Side-chain replacements in a nanobody modelled against a ribonuclease P protein

The target is the protein component of ribonuclease P from an uncultured Campylobacter species.

Target sequence: MSTISDAFEFSELYKNANKWHCVGVIIFYLPCDEMKVAFVASKKVGKSVLRNRAKRLLRVVFSSLSDTLSVGKYAFVAKSDFKDLDYLTFKKNVIWGLKKLKCLDPCV

Starting nanobody (both chains are numbered sequentially): EVQLVESGGGLVQAGGSLRLSCVASGITANLDYAAWYRQPPGNERDWVATINPEFIAYADSVKGRFTVSRDNAKNTLYLQMNSLEPEDTATYYCWDQEKDIWGQGTLVTVSS

Backbone model:
């Protein structure tokens, strides 16, 4: 599993990816033959402790699903309303968003 | 083009109730994936409730007092607000999650 860290790669992803707005997070998915991921939390999410918690929870949810996800590039961008969610609601939103983007098997 | 219009806001005494409506209009209008948010004066917009075909969820501060529902025939999202508190004072916004479209908001003022 590679991470997305190149500015051009992020720009390409944000410009071309399919997008779903969840409560607390925006999910970007670009189908391609590489498997890459990024977890992003801006200062709008809050102080560094909250931003790091958001990234950590996203990594946990993503890792639990990675074997069932379609190949492609993913970006998970935490939003300021992340602070309003408990873990289970957050996880439900992420899973549902991935299903809407048709990159997660509906049976999961 | 899809537009969302909230209504039902106003001045209410603490302990009172209000029902907000959000009407979606346009050729592709629907509210299958929708949410209510609120923005207290001088503060950030906070999430209140979400409704979609798989689940309904509420912020902890409103659980047991607020109920979100939907009338698909009318393309209308509702927020029933009971046991209102002064801290519920805010502009309430409807969000079409699928289209990422917001309404203009409706002001709720709860007086003690």
């Amino acid at each position: 599993m590679s991470t997305i860290s190149d500015a051009f790669e992020f720009s390409e992803l944000y410009k071309n990816a399919n997008k779903w707005h969840c409560v607390g997070v925006i999910i970007f998915y670009l189908p391609c033959d590489e498997m890459k991921v990024a977890f992003v939390a801006s200062k709008k999410v809050g102080k560094s402790v909250l931003r790091n918690r958001a990234k950590r929870l996203l990594r946990v949810v993503f890792s639990s699903l990675s074997d069932t996800l379609s190949v492609g590039k993913y970006a998970f961008v935490a939003k300021s309303d992340f602070k309003d969610l408990d873990y289970l609601t957050f996880k439900k939103n992420v899973i549902w968003g991935l299903k809407k983007l048709k990159c997660l098997d509906p049976c999961v | 083009e899809v537009q969302l219009v909230e209504s039902g806001g106003g001045l209410v005494q603490a302990g009172g109730s209000l029902r907000l409506s959000c009407v979606a209009s346009g050729i592709t209008a629907n509210l299958d994936y929708a949410a209510w948010y609120r923005q207290p004066p001088g503060n950030e917009r906070d999430w209140v409730a979400t409704i979609n075909p798989e689940f309904i969820a509420y912020a902890d501060s409103v659980k047991g007092r607020f109920t979100v529902s939907r009338d698909n025939a009318k393309n209308t999202l509702y927020l029933q607000m009971n046991s209102l508190e002064p801290e519920d004072t805010a502009t309430y916004y409807c969000w079409d999650q699928e289209k990422d479209i917001w309404g203009q908001g409706t002001l709720v003022t709860v007086s003690s």

None of these binders has been made or assayed, and every structure and binding effect described here is a prediction.

The first mutant, T50F/E54Y, places two aromatic residues in CDR2, where T50 only grazes V23 of the target and E54 lies against its W96. The pair is computed to be strongly unfavorable, and the starting design remains the parent, the sequence on which further mutants are built. No reliable binding mode emerges. The added bulk may be hard to accommodate, but the effects of the two replacements cannot be separated.

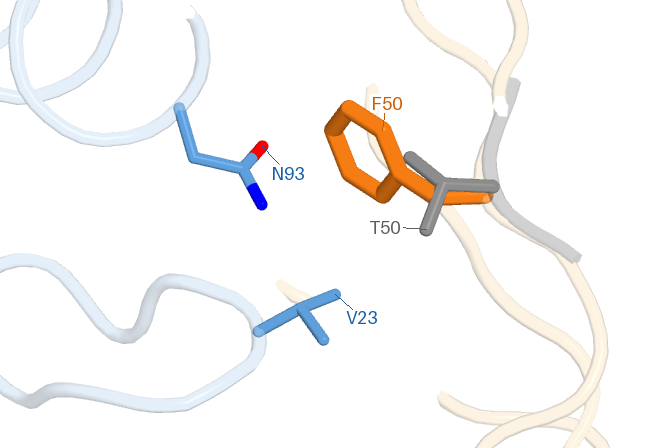
T50F beside target residues V23 and N93, with the old side chain in gray, the new one in orange and the target in blue. In every panel, a dashed line is a polar contact in that particular model; the description keeps to bonds found in a majority of the models.

Q97N shortens a CDR3 glutamine that rests on the target's W20 and H21 and hydrogen-bonds to the H21 backbone. This mutant outperforms the parent in silico and takes its place. Asparagine keeps the backbone hydrogen bond while giving up the packing, and the binder's W95 gains contact with target V23. An amide that is one methylene shorter may let the loop settle more closely against the target strand.

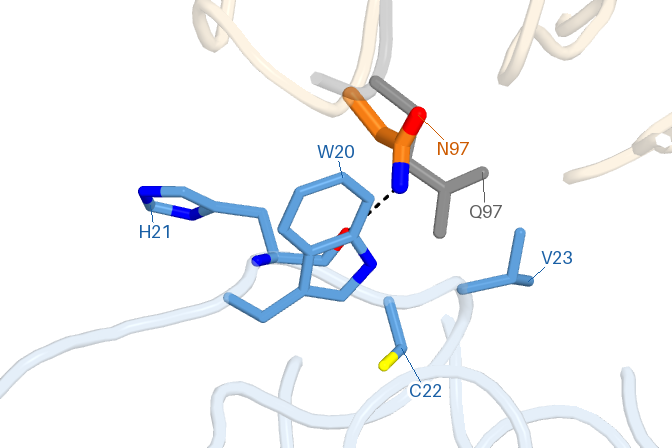
Q97N with W20, H21, C22 and V23 of the target.

E54K reverses a charge in CDR2. In the new parent, E54 both lies on target W96 and forms a salt bridge with target K99. The predicted effect is sharply negative, and the complex can no longer be modelled with confidence. Lysine here would face another lysine, probably turning an attraction into a repulsion.

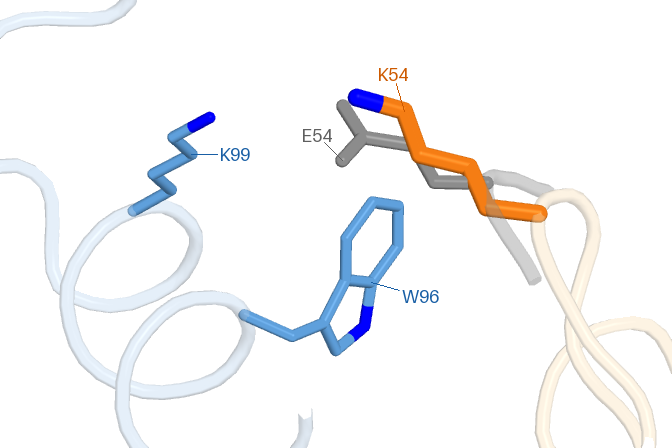
E54K near the target's W96 and K99.

In CDR3, D100Y exchanges an aspartate that contacts target H21 for a large aromatic residue. The mutant scores far below the parent and is set aside. With no dependable pose there are no new contacts to inspect, although the ring may simply be too large for this site.

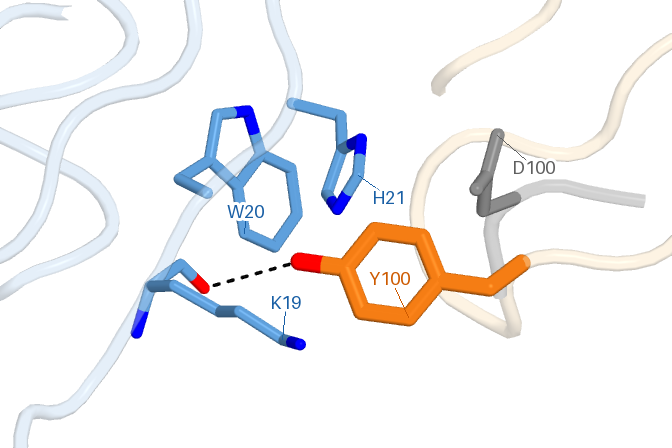
D100Y alongside target residues K19, W20 and H21.

D100Q replaces the same aspartate, still lying against target H21, with a neutral amide one carbon longer. It is predicted to diminish binding greatly, and again the nanobody finds no convincing placement. Either the extra length or the missing charge could be responsible, since both change at once.

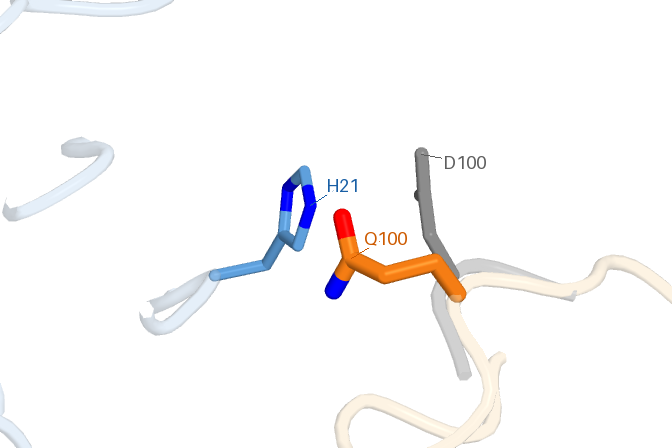
D100Q, overlaid on the parent's pose, next to target H21.

D100N removes the charge beside target H21 while preserving the size and shape of aspartate. The computed effect is essentially neutral, so the parent keeps D100. Asparagine touches H21 just as aspartate does. The charge therefore appears dispensable, and the result with glutamine is more plausibly a matter of length.

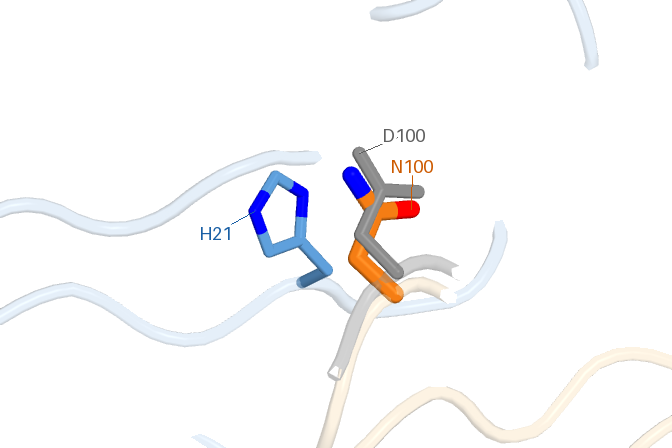
D100N and the neighboring H21 of the target.

Y33L alters a CDR1 tyrosine that packs against the target's W20, W96 and K100 and also hydrogen-bonds to that lysine. The mutant underperforms the parent in silico and is not retained. Leucine reaches both tryptophans but not the lysine, while the binder's F55 loses target W96 and its W95 loses target V23. A flat aromatic ring probably fills this space better than a branched aliphatic group and helps seat the surrounding residues.

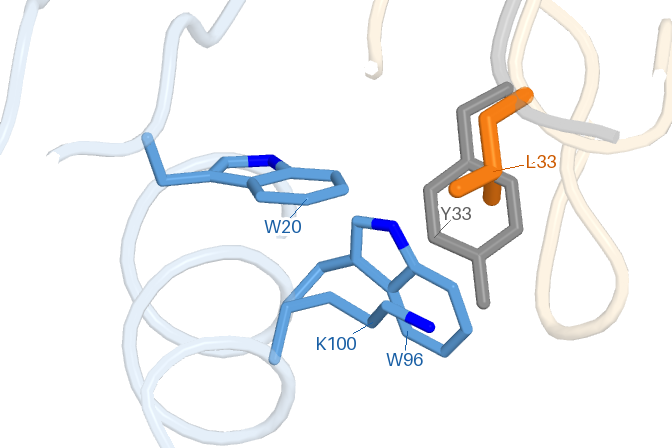
Y33L among target residues W20, W96 and K100.

N97W substitutes an indole for the CDR3 asparagine that hydrogen-bonds to the backbone of target H21. This replacement is computed to be highly unfavorable and yields no trustworthy model of the complex. A position that gains from shortening glutamine is unlikely to have room for tryptophan, which also lacks the amide.

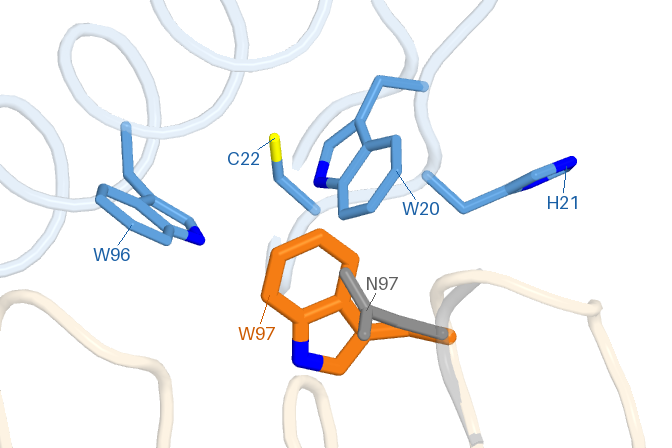
N97W, superimposed on the parent's pose, with target W20, H21, C22 and W96.

N97L/E98Y makes two adjacent CDR3 residues more hydrophobic. In the parent, N97 bonds to the backbone of target H21 and E98 rests on target W20. The double mutant scores well below the parent, with no well-defined pose. Leucine cannot supply the side-chain hydrogen bond, which may account for part of the loss, but the share due to tyrosine is unknown.

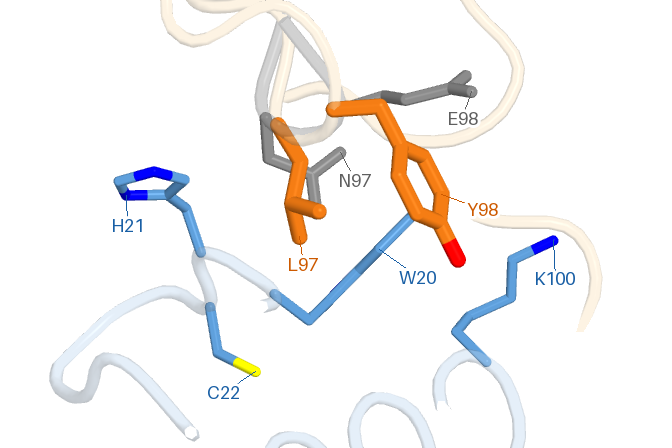
N97L/E98Y, laid over the parent's pose, with target W20, H21, C22 and K100.

D100K puts a long, positively charged side chain in place of the aspartate touching target H21. Its predicted effect is strongly negative, and the binding mode becomes uncertain. Charge may contribute, as the target is rich in lysine, but the simplest reading of tyrosine, glutamine, asparagine and lysine together is that this site tolerates only a short side chain.

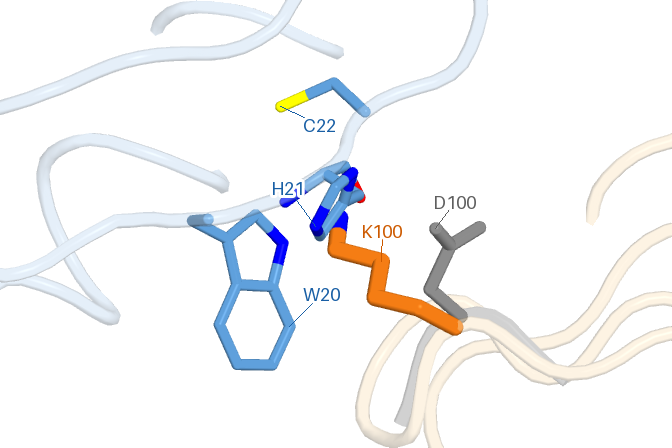
D100K, placed on the parent's pose, beside target W20, H21 and C22.

Y33V introduces a small branched residue where the CDR1 tyrosine meets W20, W96 and K100 of the target. It is predicted to diminish binding substantially, more so than leucine. Valine still touches the two tryptophans but misses the lysine, and the binder's W47 and F55 lose their contacts with target T89 and W96, respectively. The trend from tyrosine through leucine to valine suggests that the fit deteriorates as this side chain shrinks.

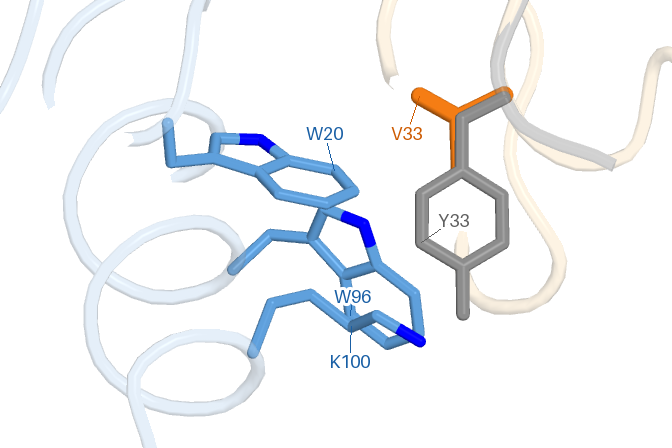
Y33V with the target's W20, W96 and K100.

E54F trades the CDR2 glutamate, which contacts target W96 and pairs with target K99, for a phenyl ring. The mutant underperforms the parent by a wide margin in silico. Phenylalanine still lies on W96, but the salt bridge is gone, as are the contacts of binder W47 with target T89 and binder W95 with target V23. Every replacement tried here removes the carboxylate and is disfavored, which points to the charge as the main contribution of E54.

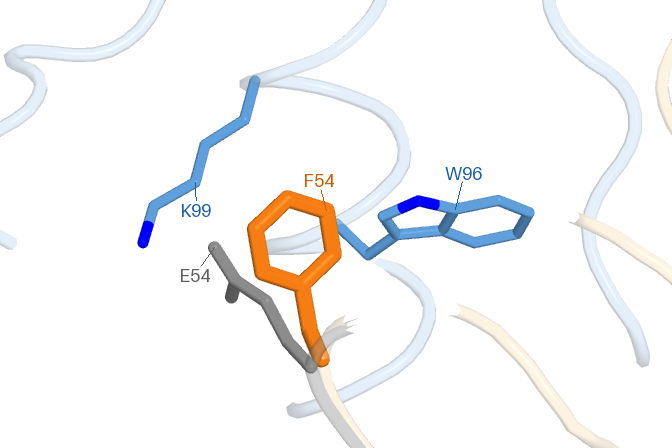
E54F facing target residues W96 and K99.

W95E/N97Y changes two CDR3 residues that face the same stretch of the target: W95 covers H21, C22 and V23, and N97 bonds to the H21 backbone. The combination is computed to be very unfavorable, and no credible pose is obtained. Exchanging a broad hydrophobic surface for a charge and enlarging the small amide could each be damaging, and this mutant does not distinguish between them.

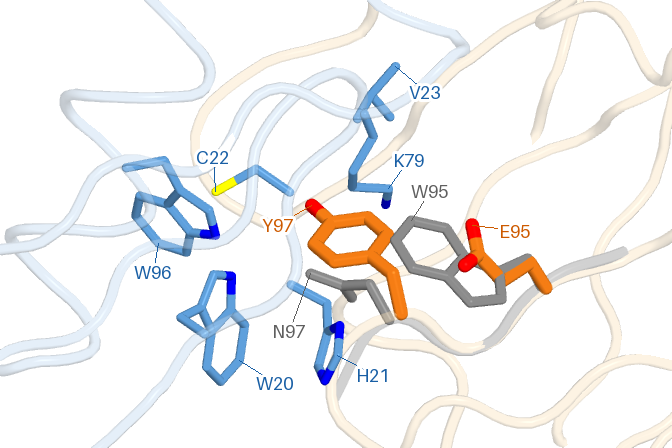
W95E/N97Y, overlaid on the parent's pose, with target W20, H21, C22, V23, K79 and W96.

N97V keeps position 97 small but removes the amide that bonds to the backbone of target H21. The mutant scores below the parent, though less severely than those with larger hydrophobic residues here. Valine packs on target H21 and C22 without the hydrogen bond. The binder's Y33 leaves target K100 to touch C22 and bond to N93 and the V23 backbone, while binder W47 loses target T89. Compactness seems to preserve a pose, but the new contacts apparently do not make up for those lost.

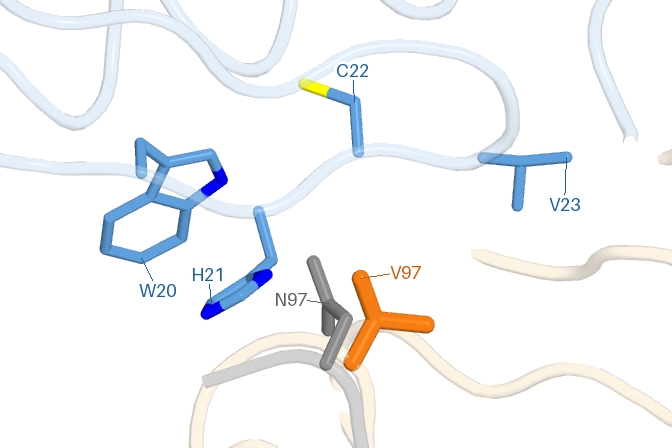
N97V against W20, H21, C22 and V23 of the target.

P53D introduces a carboxylate in CDR2 at a proline that rests on target W96. It is predicted to boost binding markedly, and the mutant becomes the parent. Aspartate hydrogen-bonds to W96 and forms a salt bridge with target K100. The binder's Y33 shifts from target W20 and K100 toward C22 and V23, bonding to the V23 backbone. The gain probably arises because adjacent acids, D53 and E54, now complement adjacent lysines on the target helix.

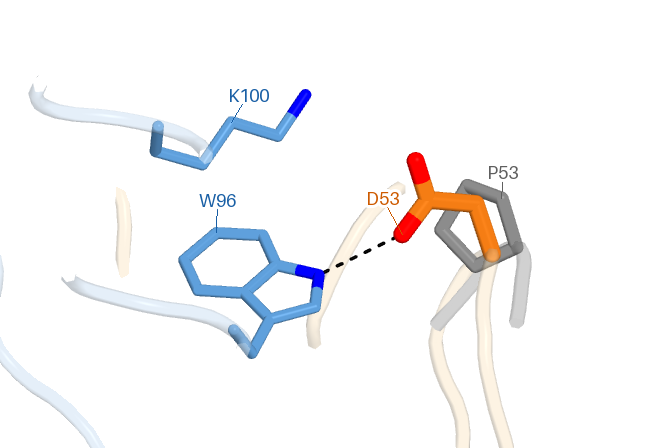
P53D with target residues W96 and K100.

D32N/Y33F removes a charge and a hydroxyl from CDR1. D32 has no persistent target contact, whereas Y33 in this parent touches the target's C22, V23 and W96 and hydrogen-bonds to N93 and the V23 backbone. The predicted effect is positive, and both replacements are carried forward. N32 likewise makes no stable contact, and F33 packs against target W20, W96 and K100. Binder E54 and W95 gain packing on target K99 and V23, respectively, while binder T50 loses V23 and binder N97 loses W20. The ring thus seems to matter more than the hydroxyl, although neither replacement can be credited alone.

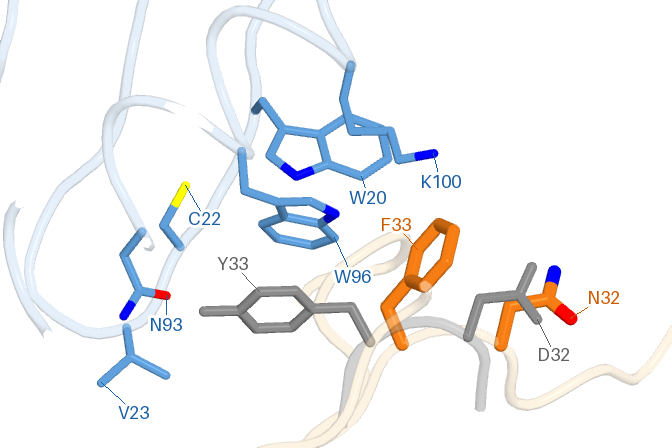
D32N/Y33F with target W20, C22, V23, N93, W96 and K100.

D53P restores the original proline, removing the aspartate that bonds to target W96 and pairs with target K100. The reversion scores far below the parent and is discarded. Proline hardly reaches W96, binder E54 loses its packing on target K99, and framework residues E44 and R45 lose contact with target K83. The aspartate's polar interactions thus appear important with either version of CDR1.

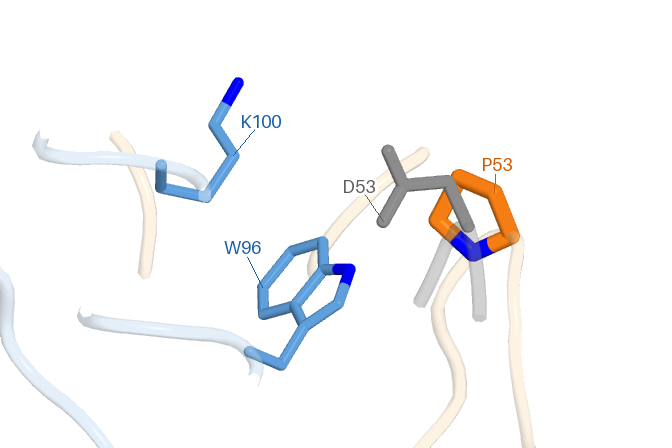
D53P beside W96 and K100 of the target.

The best design overall carries D32N/Y33F/P53D/Q97N. It scores far above the starting nanobody, and its interface is predicted with confidence.

Final sequence: EVQLVESGGGLVQAGGSLRLSCVASGITANLNFAAWYRQPPGNERDWVATINDEFIAYADSVKGRFTVSRDNAKNTLYLQMNSLEPEDTATYYCWDNEKDIWGQGTLVTVSS

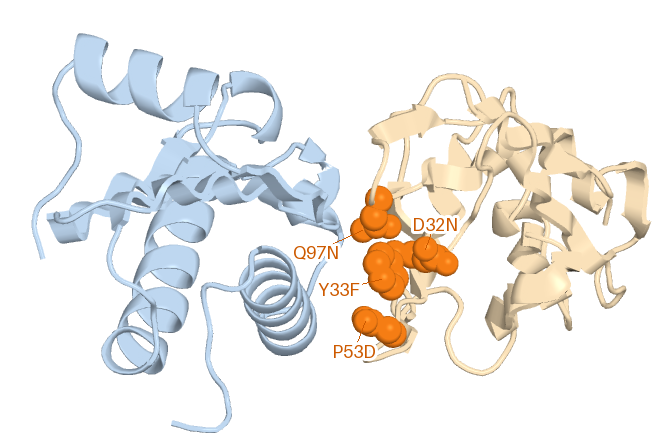
The final complex, with the target in pale blue, the nanobody in pale orange and side chains that differ from the start as orange spheres.

Taken together, the predictions favor a binder that meets the target's W96, K99 and K100 with both aromatic and acidic side chains. Binder position 33 prefers an aromatic ring, which in the best design lies against target W20, W96 and K100. Aspartate at 53 and glutamate at 54 pair with target K100 and K99, respectively, and F55 covers target K92, N93 and W96. Along the target strand containing H21, the models prefer a short amide at binder position 97 to bond with the backbone, and aspartate or asparagine at 100, with W95 spanning target H21 to V23.

The framework completes the modelled interface: Y37 bonds to target D81, E44 to D46 engage target K83, and W47 lies across target V23, D84, L85 and T89. These positions were not varied, so their preferences remain unknown. The predictions argue against smaller aliphatic residues at binder position 33, proline at 53, loss of the acid at 54, hydrophobic or bulky residues at 97, and anything longer than asparagine at 100.